# Reading an Antibody Interface on an ASCH Domain Protein

What is the target? It is an ASCH domain-containing protein from Streptomyces, and the sequence shown may be one domain of it.

Target: MTTLKRALLLSVHPQYAEAILLGTKTVEIRRQRVAVEPGIPLILYGTSPTKALLGAARIATVEVGHPDAIWELHHEHVGVDRVVFDRYVQAAPEVTALGIEEPITFAEPIPLARIRRALEFRPPQSYQYVSDSFVRDLVLRYPVAKELTKLMTESR

What binds it? An antibody Fv, made of a heavy chain (H:) and a light chain (L:), each numbered sequentially.

Starting Fv, the first current lead: VH: EVQLVESGGGLVQPGGSLRLSCAASGFTLSSYWIHWVRQAPGKGLEWVASINPKTGTTSYADSVKGRFTISADTSKNTAYLQMNSLRAEDTAVYYCAREGEDDEYDSGMVIAYLDYWGQGTLVTVSS VL: DIQMTQSPSSLSASVGDRVTITCRASQSIYDSLAWYQQKPGKAPKLLIYSANTLQSGVPSRFSGSRSGTDFTLTISSLQPEDFATYYCQQTLSSRWTFGQGTKVEIK

Modelled complex:
């Protein structure tokens, strides 16, 4: 019944974006609260040196907790060892675990230089919401992103 | 003009101790992870220890854990490697190196590469 | 730990030759690989990070590429100052590991 009206666009280091899109990393950790609801589409922006949209997925779960608890629950899915995790979370009292499903790799990256001009896009510091109209404009201009529309409908 | 200068190497007997220094200039030590990497004569590179000088967080290779201690004095812009219970296999040139910055994004977890290295200081452990 | 296997251990080449050095990771490391150049008696110098991105100030004759877990450093036209030992390093795991090195010698 309800069509989802927004997506999450996430800035991710290219190596972890690749891991997400291959399905070997199914949990993304952010050291601050990320105010998103489960079920929305996720768009991955690979940061420097890649600087491109790489693919999409669906946010399956959103969990906030103490780093130790999040590690205990999700360590097999975060795609890094404990030292890398600890380096990132440092002394944060809580972190957000984003569960990720339905990864879609674009057939080729969509470079920032092209999107910036066409859609007045600026990559976020960490994440941002984008409207369903932004997604539709992206897909119209860049057919490699066409499967993203499959994620814009409410799952279950 | 980023520079790292190691000092404190020398000849020491097995079981002895040395403290290496890594004096940083051209950047603020507390803004970067600092690493020690060693190279035994005629051999390749081996990571030894790491520190975040701002938080004091450290990590060590198994071969040195319990014997070596990495530390930093941000007021002197200097990192240190205290080496105790030295063994012949610790003989090496010891380099300090700076971990390169990521871009300005808060983009999740990352481990970066070593963008600047010091000249190295030779430690010889021999009876 | 992630093992990095370099080949060859050494090679001889002439100025102007195209040189290729290979590094294989024991598991996927994605693009998390750096290349370093080390001349005798000197510290290593970063050449390439993220598998194929040149560090600032590195000549364009150096390039990096990846195919799965195989990584390649290429010098398109070897210069006299390029005779050195080259190391790869994986940057995915915090327990950093380096390849054993490849010595490039003048023929």
């Amino acid at each position: 019944m309800t069509t989802l009206k927004r997506a999450l666009l996430l800035s991710v280091h290219p190596q972890y974006a690749e891991a997400i899109l291959l399905g070997t990393k199914t949990v993304e950790i952010r050291r601050q609260r990320v105010a998103v609801e489960p079920g929305i589409p996720l768009i991955l922006y690979g940061t420097s040196p890649t600087k491109a949209l790489l693919g999409a997925a669906r946010i399956a779960t959103v969990e906030v907790g103490h780093p130790d608890a999040i590690w205990e629950l999700h360590h097999e899915h975060v795609g890094v060892d404990r030292v890398v995790f600890d380096r990132y979370v440092q002394a944060a009292p809580e972190v957000t675990a984003l569960g990720i499903e339905e990864p879609i790799t674009f057939a080729e990256p969509i470079p920032l230089a092209r999107i910036r001009r066409a859609l007045e896009f600026r990559p976020p510091q960490s994440y941002q919401y984008v409207s369903d109209s932004f997604v539709r404009d992206l897909v119209l201009r860049y057919p490699v992103a066409k499967e993203l529309t499959k994620l814009m409908t409410e799952s279950r | 003009e980023v520079q790292l200068v190691e000092s404190g190497g020398g000849l020491v007997q097995p079981g002895g101790s040395l403290r290496l220094s890594c004096a940083a200039s051209g950047f603020t030590l507390s803004s970067y992870w600092i690493h020690w990497v060693r190279q035994a004569p005629g051999k390749g590179l081996e990571w030894v220890a790491s520190i975040n000088p701002k938080t004091g967080t450290t990590s060590y290779a198994d071969s040195v854990k319990g014997r070596f201690t990495i530390s930093a004095d941000t007021s002197k812009n200097t990192a240190y490697l205290q080496m105790n219970s030295l063994r012949a296999e610790d003989t090496a040139v010891y380099y300090c190196a700076r971990e390169g910055e990521d871009d300005e994004y808060d983009s999740g977890m990352v481990i970066a590469y070593l963008d600047y290295w010091g000249q190295g200081t030779l430690v010889t452990v021999s009876s | 730990d992630i093992q990095m296997t370099q080949s060859p251990s050494s090679l001889s080449a002439s100025v102007g030759d195209r040189v290729t050095i290979t590094c294989r990771a024991s598991q996927s490391i994605y693009d998390s690989l750096a290349w370093y150049q080390q001349k005798p008696g000197k510290a290593p110098k970063l050449l390439i990070y993220s598998a194929n991105t040149l560090q600032s100030g590195v000549p364009s004759r150096f390039s990096g590429s990846r195919s799965g877990t195989d990584f390649t450093l290429t010098i398109s036209s070897l210069q006299p100052e390029d005779f050195a030992t080259y190391y790869c390093q994986q940057t995915l795991s915090s327990r950093w590991t380096f390849g054993q090195g490849t010595k490039v010698e003048i023929k």

Where is the site? Residues without a prefix belong to the target. Helical stretches P14–Y16 and R82–Y88 lie beside strand residues S11, V12 and E28–R30, with loops around R31, T47–P49, Q90 and Q125. The surface mixes greasy side chains, arginines and a few acids.

How are outcomes known? Structures and binding changes alike are computed, read from how a structure prediction model judges each interface; nothing here is measured.

## CDR-H3 and the light-chain loops

For the variant carrying H:D103→L, H:E104→K, H:S107→T and L:S93→Y, in which direction does binding to the target change?

Prediction: upward, by a wide margin, so all four mutations carry forward. In CDR-L3, L:S93 hydrogen-bonds to D81, while L:Y93 packs against V80 and D81. In CDR-H3, residue 107 moves from V12 and H13 to S11 and T47, and its backbone hydrogen-bonds to R30. H:L103 has no steady contact, and H:K104 only grazes Q125, as the glutamate did. The larger aromatic L:Y93 plausibly adds contact surface, but the four mutations are not separated.

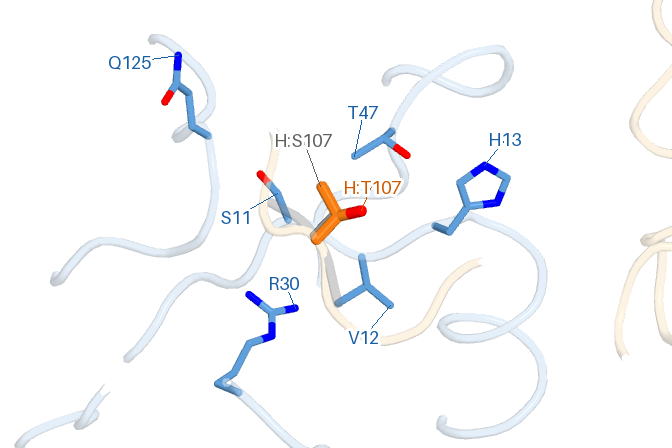
H:S107→T, with the old side chain gray, the new one orange and target residues S11, V12, H13, R30, T47 and Q125 blue. Here and below, any dashes link polar atoms that lie close in one sampled model; the text goes by what most predictions agree on, which may be fewer bonds.

Do L:Y30→H, L:D31→Y, L:Y49→T and L:T91→P together make this a better binder?

Prediction: no, a much worse one, and the current lead stays. In CDR-L1, L:Y30 packs on Q15, E18 and A19 and hydrogen-bonds to T24; L:H30 keeps Q15 and hydrogen-bonds to E18. L:Y31 gains packing on P49, but framework L:T49 loses it, and position 91 touches nothing steadily either way. The salt bridge from L:R66 to E18 also disappears. Lost aromatic and charged contacts probably contribute, though no single mutation can be blamed.

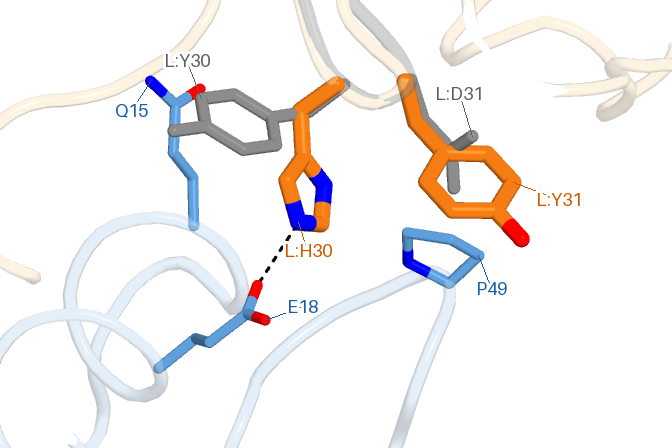
L:Y30→H and L:D31→Y near target residues Q15, E18 and P49, with the old binder laid onto the new pose.

Is binding gained or reduced with H:T107→S, H:V110→P, H:I111→P and L:L92→Y?

Prediction: neither; it is about the same, and the current lead stays. H:S107 packs on S11 and V12, and its backbone bonds to H13 instead of R30. H:P110 loses its packing on H13 and its backbone hydrogen bond to R87, while H:P111 trades V84 for H13 and Q15. L:Y92 reaches Q15 and V80 as well as Y16, yet neighboring L:Y93 lets go of V80 and D81. Gains and losses may simply offset.

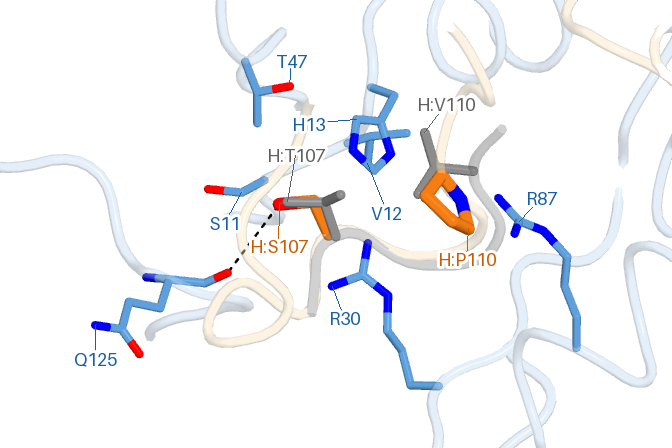
H:T107→S and H:V110→P, with target residues S11, V12, H13, R30, T47, R87 and Q125.

## The tip of CDR-H3 and its light-chain neighbor

Does the variant with H:Y105→F, H:M109→V, L:L92→F and L:Y93→K gain or lose affinity compared with the current lead?

Prediction: it loses affinity, heavily, and the current lead stays. Before the change, H:Y105 packs on Q125, H:M109 on I29, V80, F85 and Y88, L:L92 on Y16, and L:Y93 on V80 and D81. The model cannot place the new side chains reliably, so their contacts can't be read. Valine is smaller than methionine and may fill the greasy patch less well, but four mutations share this result.

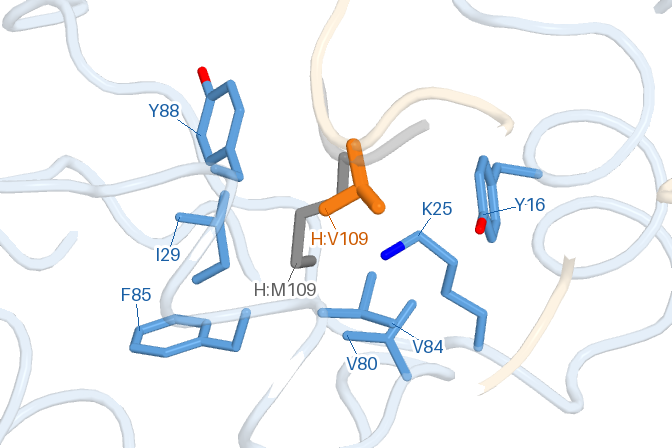
H:M109→V, with target residues Y16, K25, I29, V80, V84, F85 and Y88.

Is binding better after L:S94→Y, or not?

Prediction: not; it is worse, and the current lead stays. This CDR-L3 serine hydrogen-bonds to D81 and packs on V83. The tyrosine still packs on V83 and still bonds to D81, now through its backbone, and H:D106 even gains a backbone hydrogen bond with Q125. The listed contacts don't explain the loss; the added bulk may fit poorly.

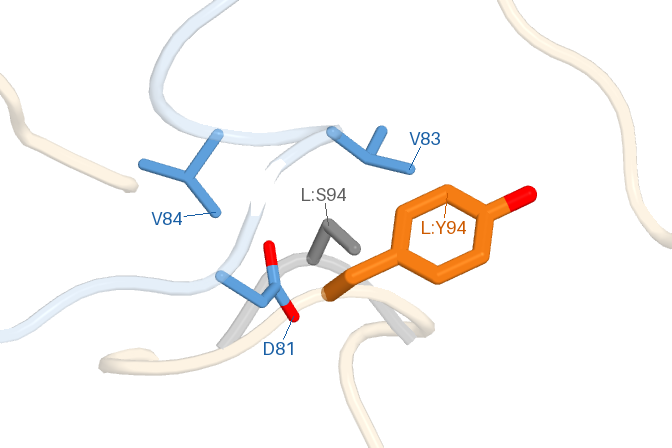
L:S94→Y, with target residues D81, V83 and V84.

For the H:G108→D variant, which way does binding move?

Prediction: sharply downward, and the current lead stays. H:G108 sits in CDR-H3, just grazing E28, I29, R30 and Y88. The aspartate has no reliable modelled position. A likely reason is that it brings bulk and negative charge close to E28, where glycine brings neither.

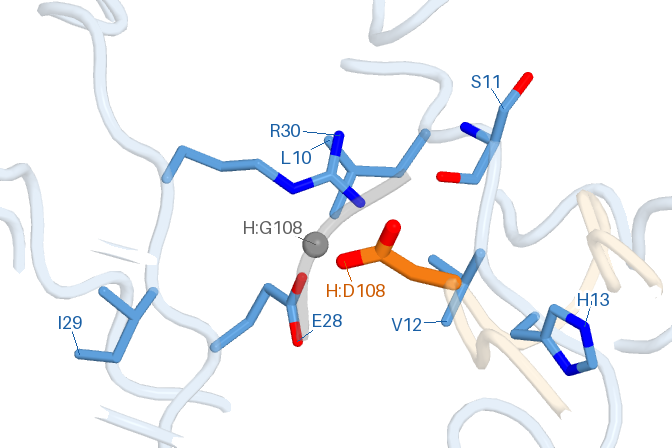
H:G108→D laid onto the earlier design's pose, with target residues L10, S11, V12, H13, E28, I29 and R30.

Does H:M109→F make this binder a better binder?

Prediction: yes, much better, and the phenylalanine becomes part of the current lead. It keeps the methionine's packing on I29, V80, F85 and Y88 and adds Y16. Next to it, the backbone of H:V110 gains a hydrogen bond to Y16. A larger, nonpolar aromatic side chain probably covers this greasy patch more fully.

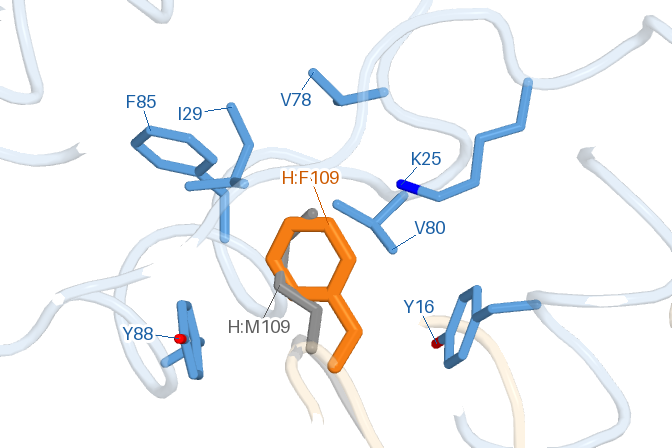
H:M109→F, with target residues Y16, K25, I29, V78, V80, F85 and Y88.

## CDR-H2, CDR-H3 and CDR-L1 together

Is binding gained or reduced with H:T55→S, H:E101→Y and H:T107→S?

Prediction: gained, clearly, and all three mutations carry forward. The pose shifts. In CDR-H2, H:S55 swaps contacts with Q90 for a hydrogen bond to D86, and H:T57 now also reaches D86 and V83. H:Y101 leaves H13 to pack on R87 and Q90. H:S107 keeps its backbone bond to R30 and adds one with the backbone of H13. H:F109 gives up I29 and V80. The new contacts may outweigh those lost, but the mutations are not separated.

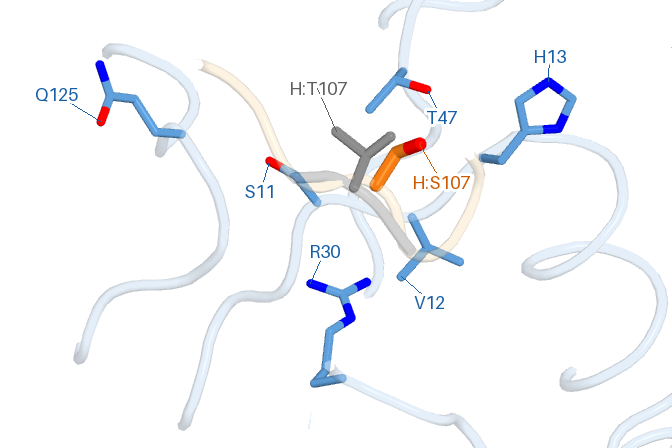
H:T107→S, with target residues S11, V12, H13, R30, T47 and Q125.

Does the L:Y30→M variant gain or lose affinity compared with the current lead?

Prediction: it loses a great deal, and the current lead stays. In the shifted pose, L:Y30 packs on H13, P14, Q15 and P49; methionine keeps only H13 and Q15. Farther off, H:F109 loses V84, and the backbone of H:S107 loses R30. The missing aromatic ring is the likely cause, since this is the only mutation.

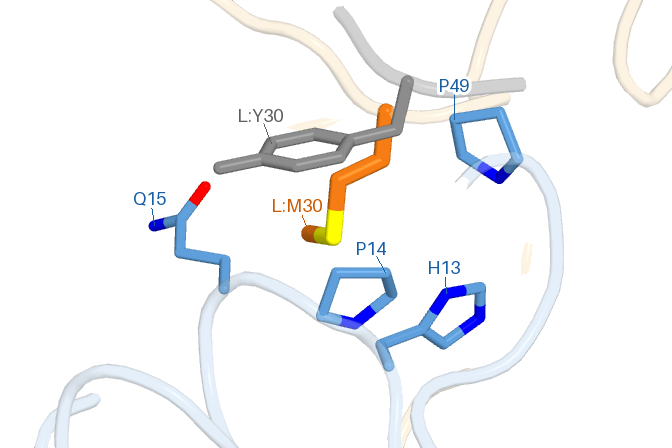
L:Y30→M, with target residues H13, P14, Q15 and P49.

Is binding better after H:L103→D, H:S107→V and H:F109→Y, or not?

Prediction: not; it is far worse, and the current lead stays. H:D103 gains a backbone hydrogen bond to R31, where leucine only grazes it. H:V107 keeps its backbone bond with H13 but loses the one to R30. H:Y109 still packs on H13 and Y16 but no longer on V84. Tyrosine's polar hydroxyl may suit this greasy patch less than phenylalanine, though three mutations changed at once.

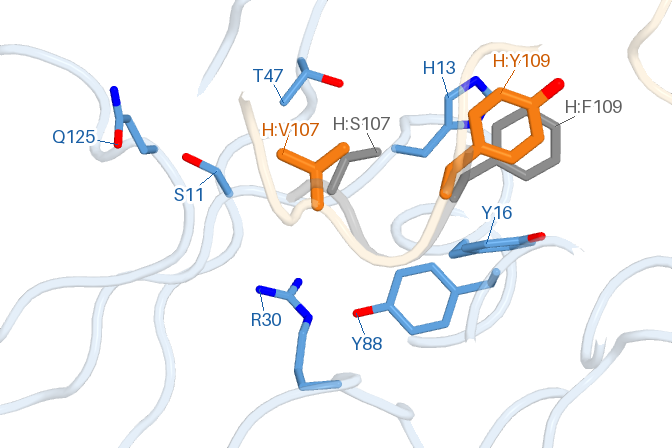
H:S107→V and H:F109→Y, with target residues S11, H13, Y16, R30, T47, Y88 and Q125.

For the variant with H:Y101→Q, H:L103→F, L:D31→N and L:R95→G, what is the direction of change?

Prediction: downward, and the current lead stays. H:Q101 replaces packing on R87 and Q90 with a hydrogen bond to Q90, while H:F103 gains packing on R31. L:N31 packs on P49 but loses the aspartate's hydrogen bond and packing with S48. L:R95 has no steady contact before or after. Elsewhere, H:S55 loses D86 and L:S94 loses V83. These losses may outweigh the gains, with no one mutation singled out.

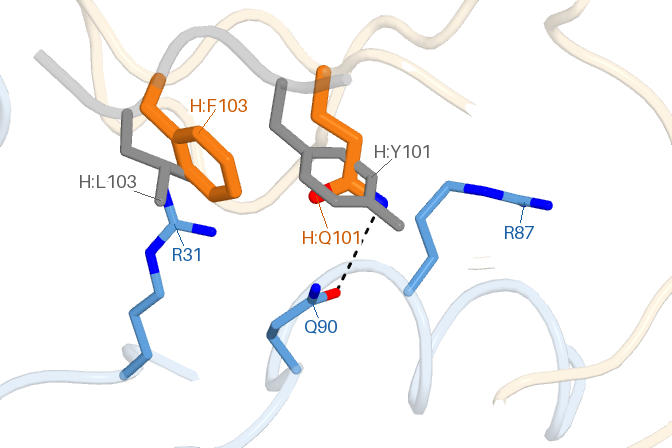
H:Y101→Q and H:L103→F, with target residues R31, R87 and Q90.

## The core of CDR-H3

Does H:Y101→S make this binder a better binder?

Prediction: no, nor a worse one; binding is about the same, and the current lead stays. The serine gives up the tyrosine's packing on R87 and Q90 but hydrogen-bonds to Q90, and H:L103 now packs there too. These contacts may compensate, which suggests that an aromatic ring is not essential at this position.

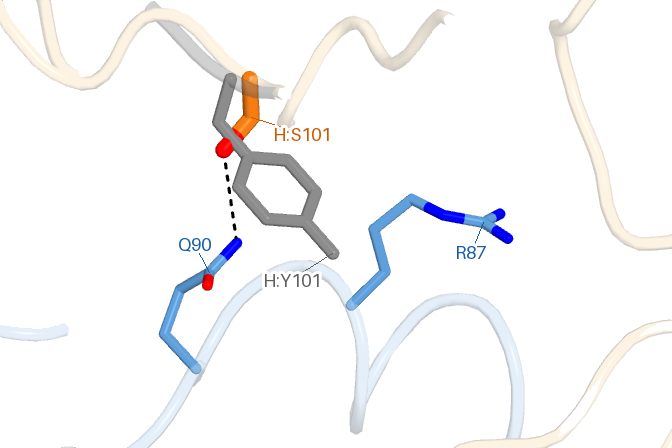
H:Y101→S, with target residues R87 and Q90.

Is binding gained or reduced with H:D106→F?

Prediction: reduced, drastically, and the current lead stays. H:D106 hydrogen-bonds to Y88, packs on Y88 and S126, and makes backbone hydrogen bonds to R30 and Q125. The phenylalanine has no dependable modelled position. Its side chain cannot hydrogen-bond to Y88 as aspartate does, which probably matters.

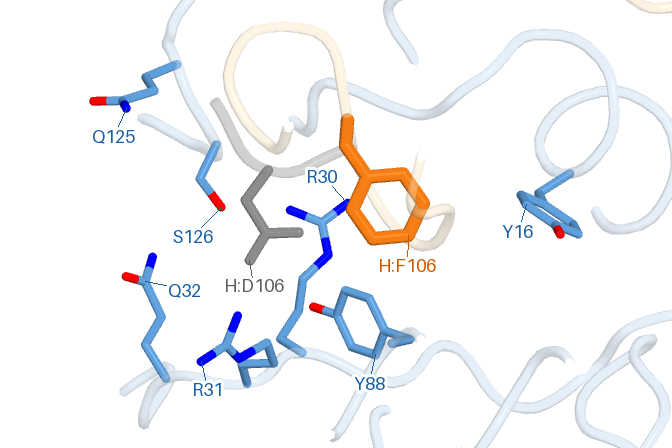
H:D106→F, with target residues Y16, R30, R31, Q32, Y88, Q125 and S126.

Does the variant with H:G108→E, H:A112→W and L:Y30→H gain or lose affinity compared with the current lead?

Prediction: it loses affinity, by a wide margin, and the current lead stays. H:G108 and H:A112 make only glancing contact, the latter with R87, while L:Y30 packs on H13, P14, Q15 and P49. None of the replacements is placed reliably. Glutamate, like aspartate, would bring bulk and negative charge near E28, but the three effects cannot be separated.

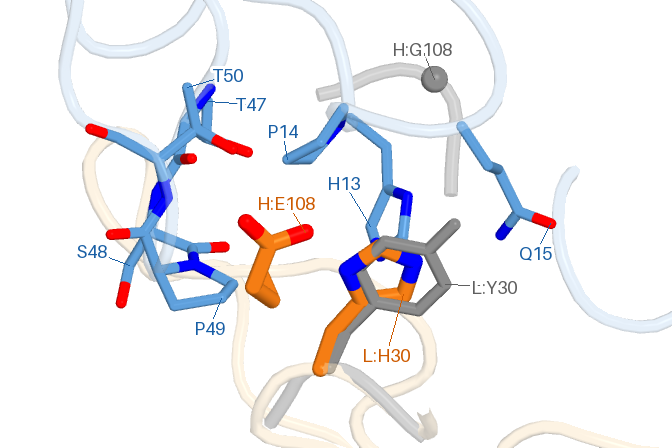
L:Y30→H and H:G108→E laid onto the earlier design's pose, with target residues H13, P14, Q15, T47, S48, P49 and T50.

## What this target wants from a binder

Which design ends up best? It is the variant that brought in H:S55, H:Y101 and H:S107, built on the earlier H:L103, H:K104, H:F109 and L:Y93. It is predicted to bind far better than the starting Fv.

Final Fv: VH: EVQLVESGGGLVQPGGSLRLSCAASGFTLSSYWIHWVRQAPGKGLEWVASINPKSGTTSYADSVKGRFTISADTSKNTAYLQMNSLRAEDTAVYYCAREGYDLKYDSGFVIAYLDYWGQGTLVTVSS VL: DIQMTQSPSSLSASVGDRVTITCRASQSIYDSLAWYQQKPGKAPKLLIYSANTLQSGVPSRFSGSRSGTDFTLTISSLQPEDFATYYCQQTLYSRWTFGQGTKVEIK

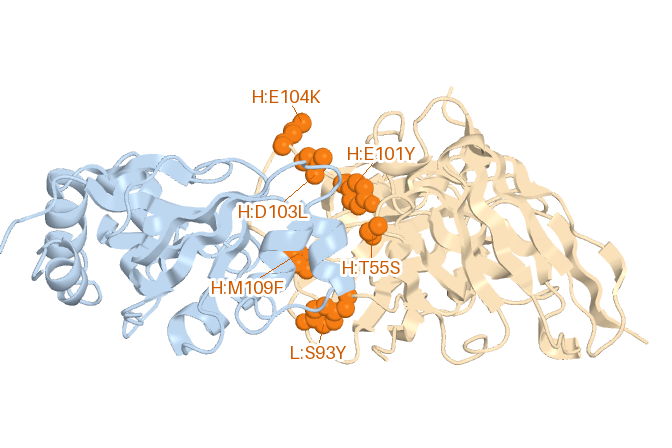
The whole final complex, target pale blue and binder pale orange, with side chains that differ from the start shown as orange spheres.

What do the predictions favor? At H:109, a large nonpolar aromatic: phenylalanine beats methionine on its own, while valine and tyrosine appear only in losing combinations. At H:106, aspartate, which serves Y88 with its side chain and R30 and Q125 with its backbone. At H:108, glycine, with acidic side chains best avoided. At L:30, tyrosine, whose ring lies against H13, P14, Q15 and P49. At L:94, small serine rather than tyrosine.

Other positions are less certain. H:101 tolerates tyrosine or serine about equally. Serine at H:107, serine at H:55 and tyrosine at L:93 all belong to the best design, but each arrived in company, so their separate worth stays open.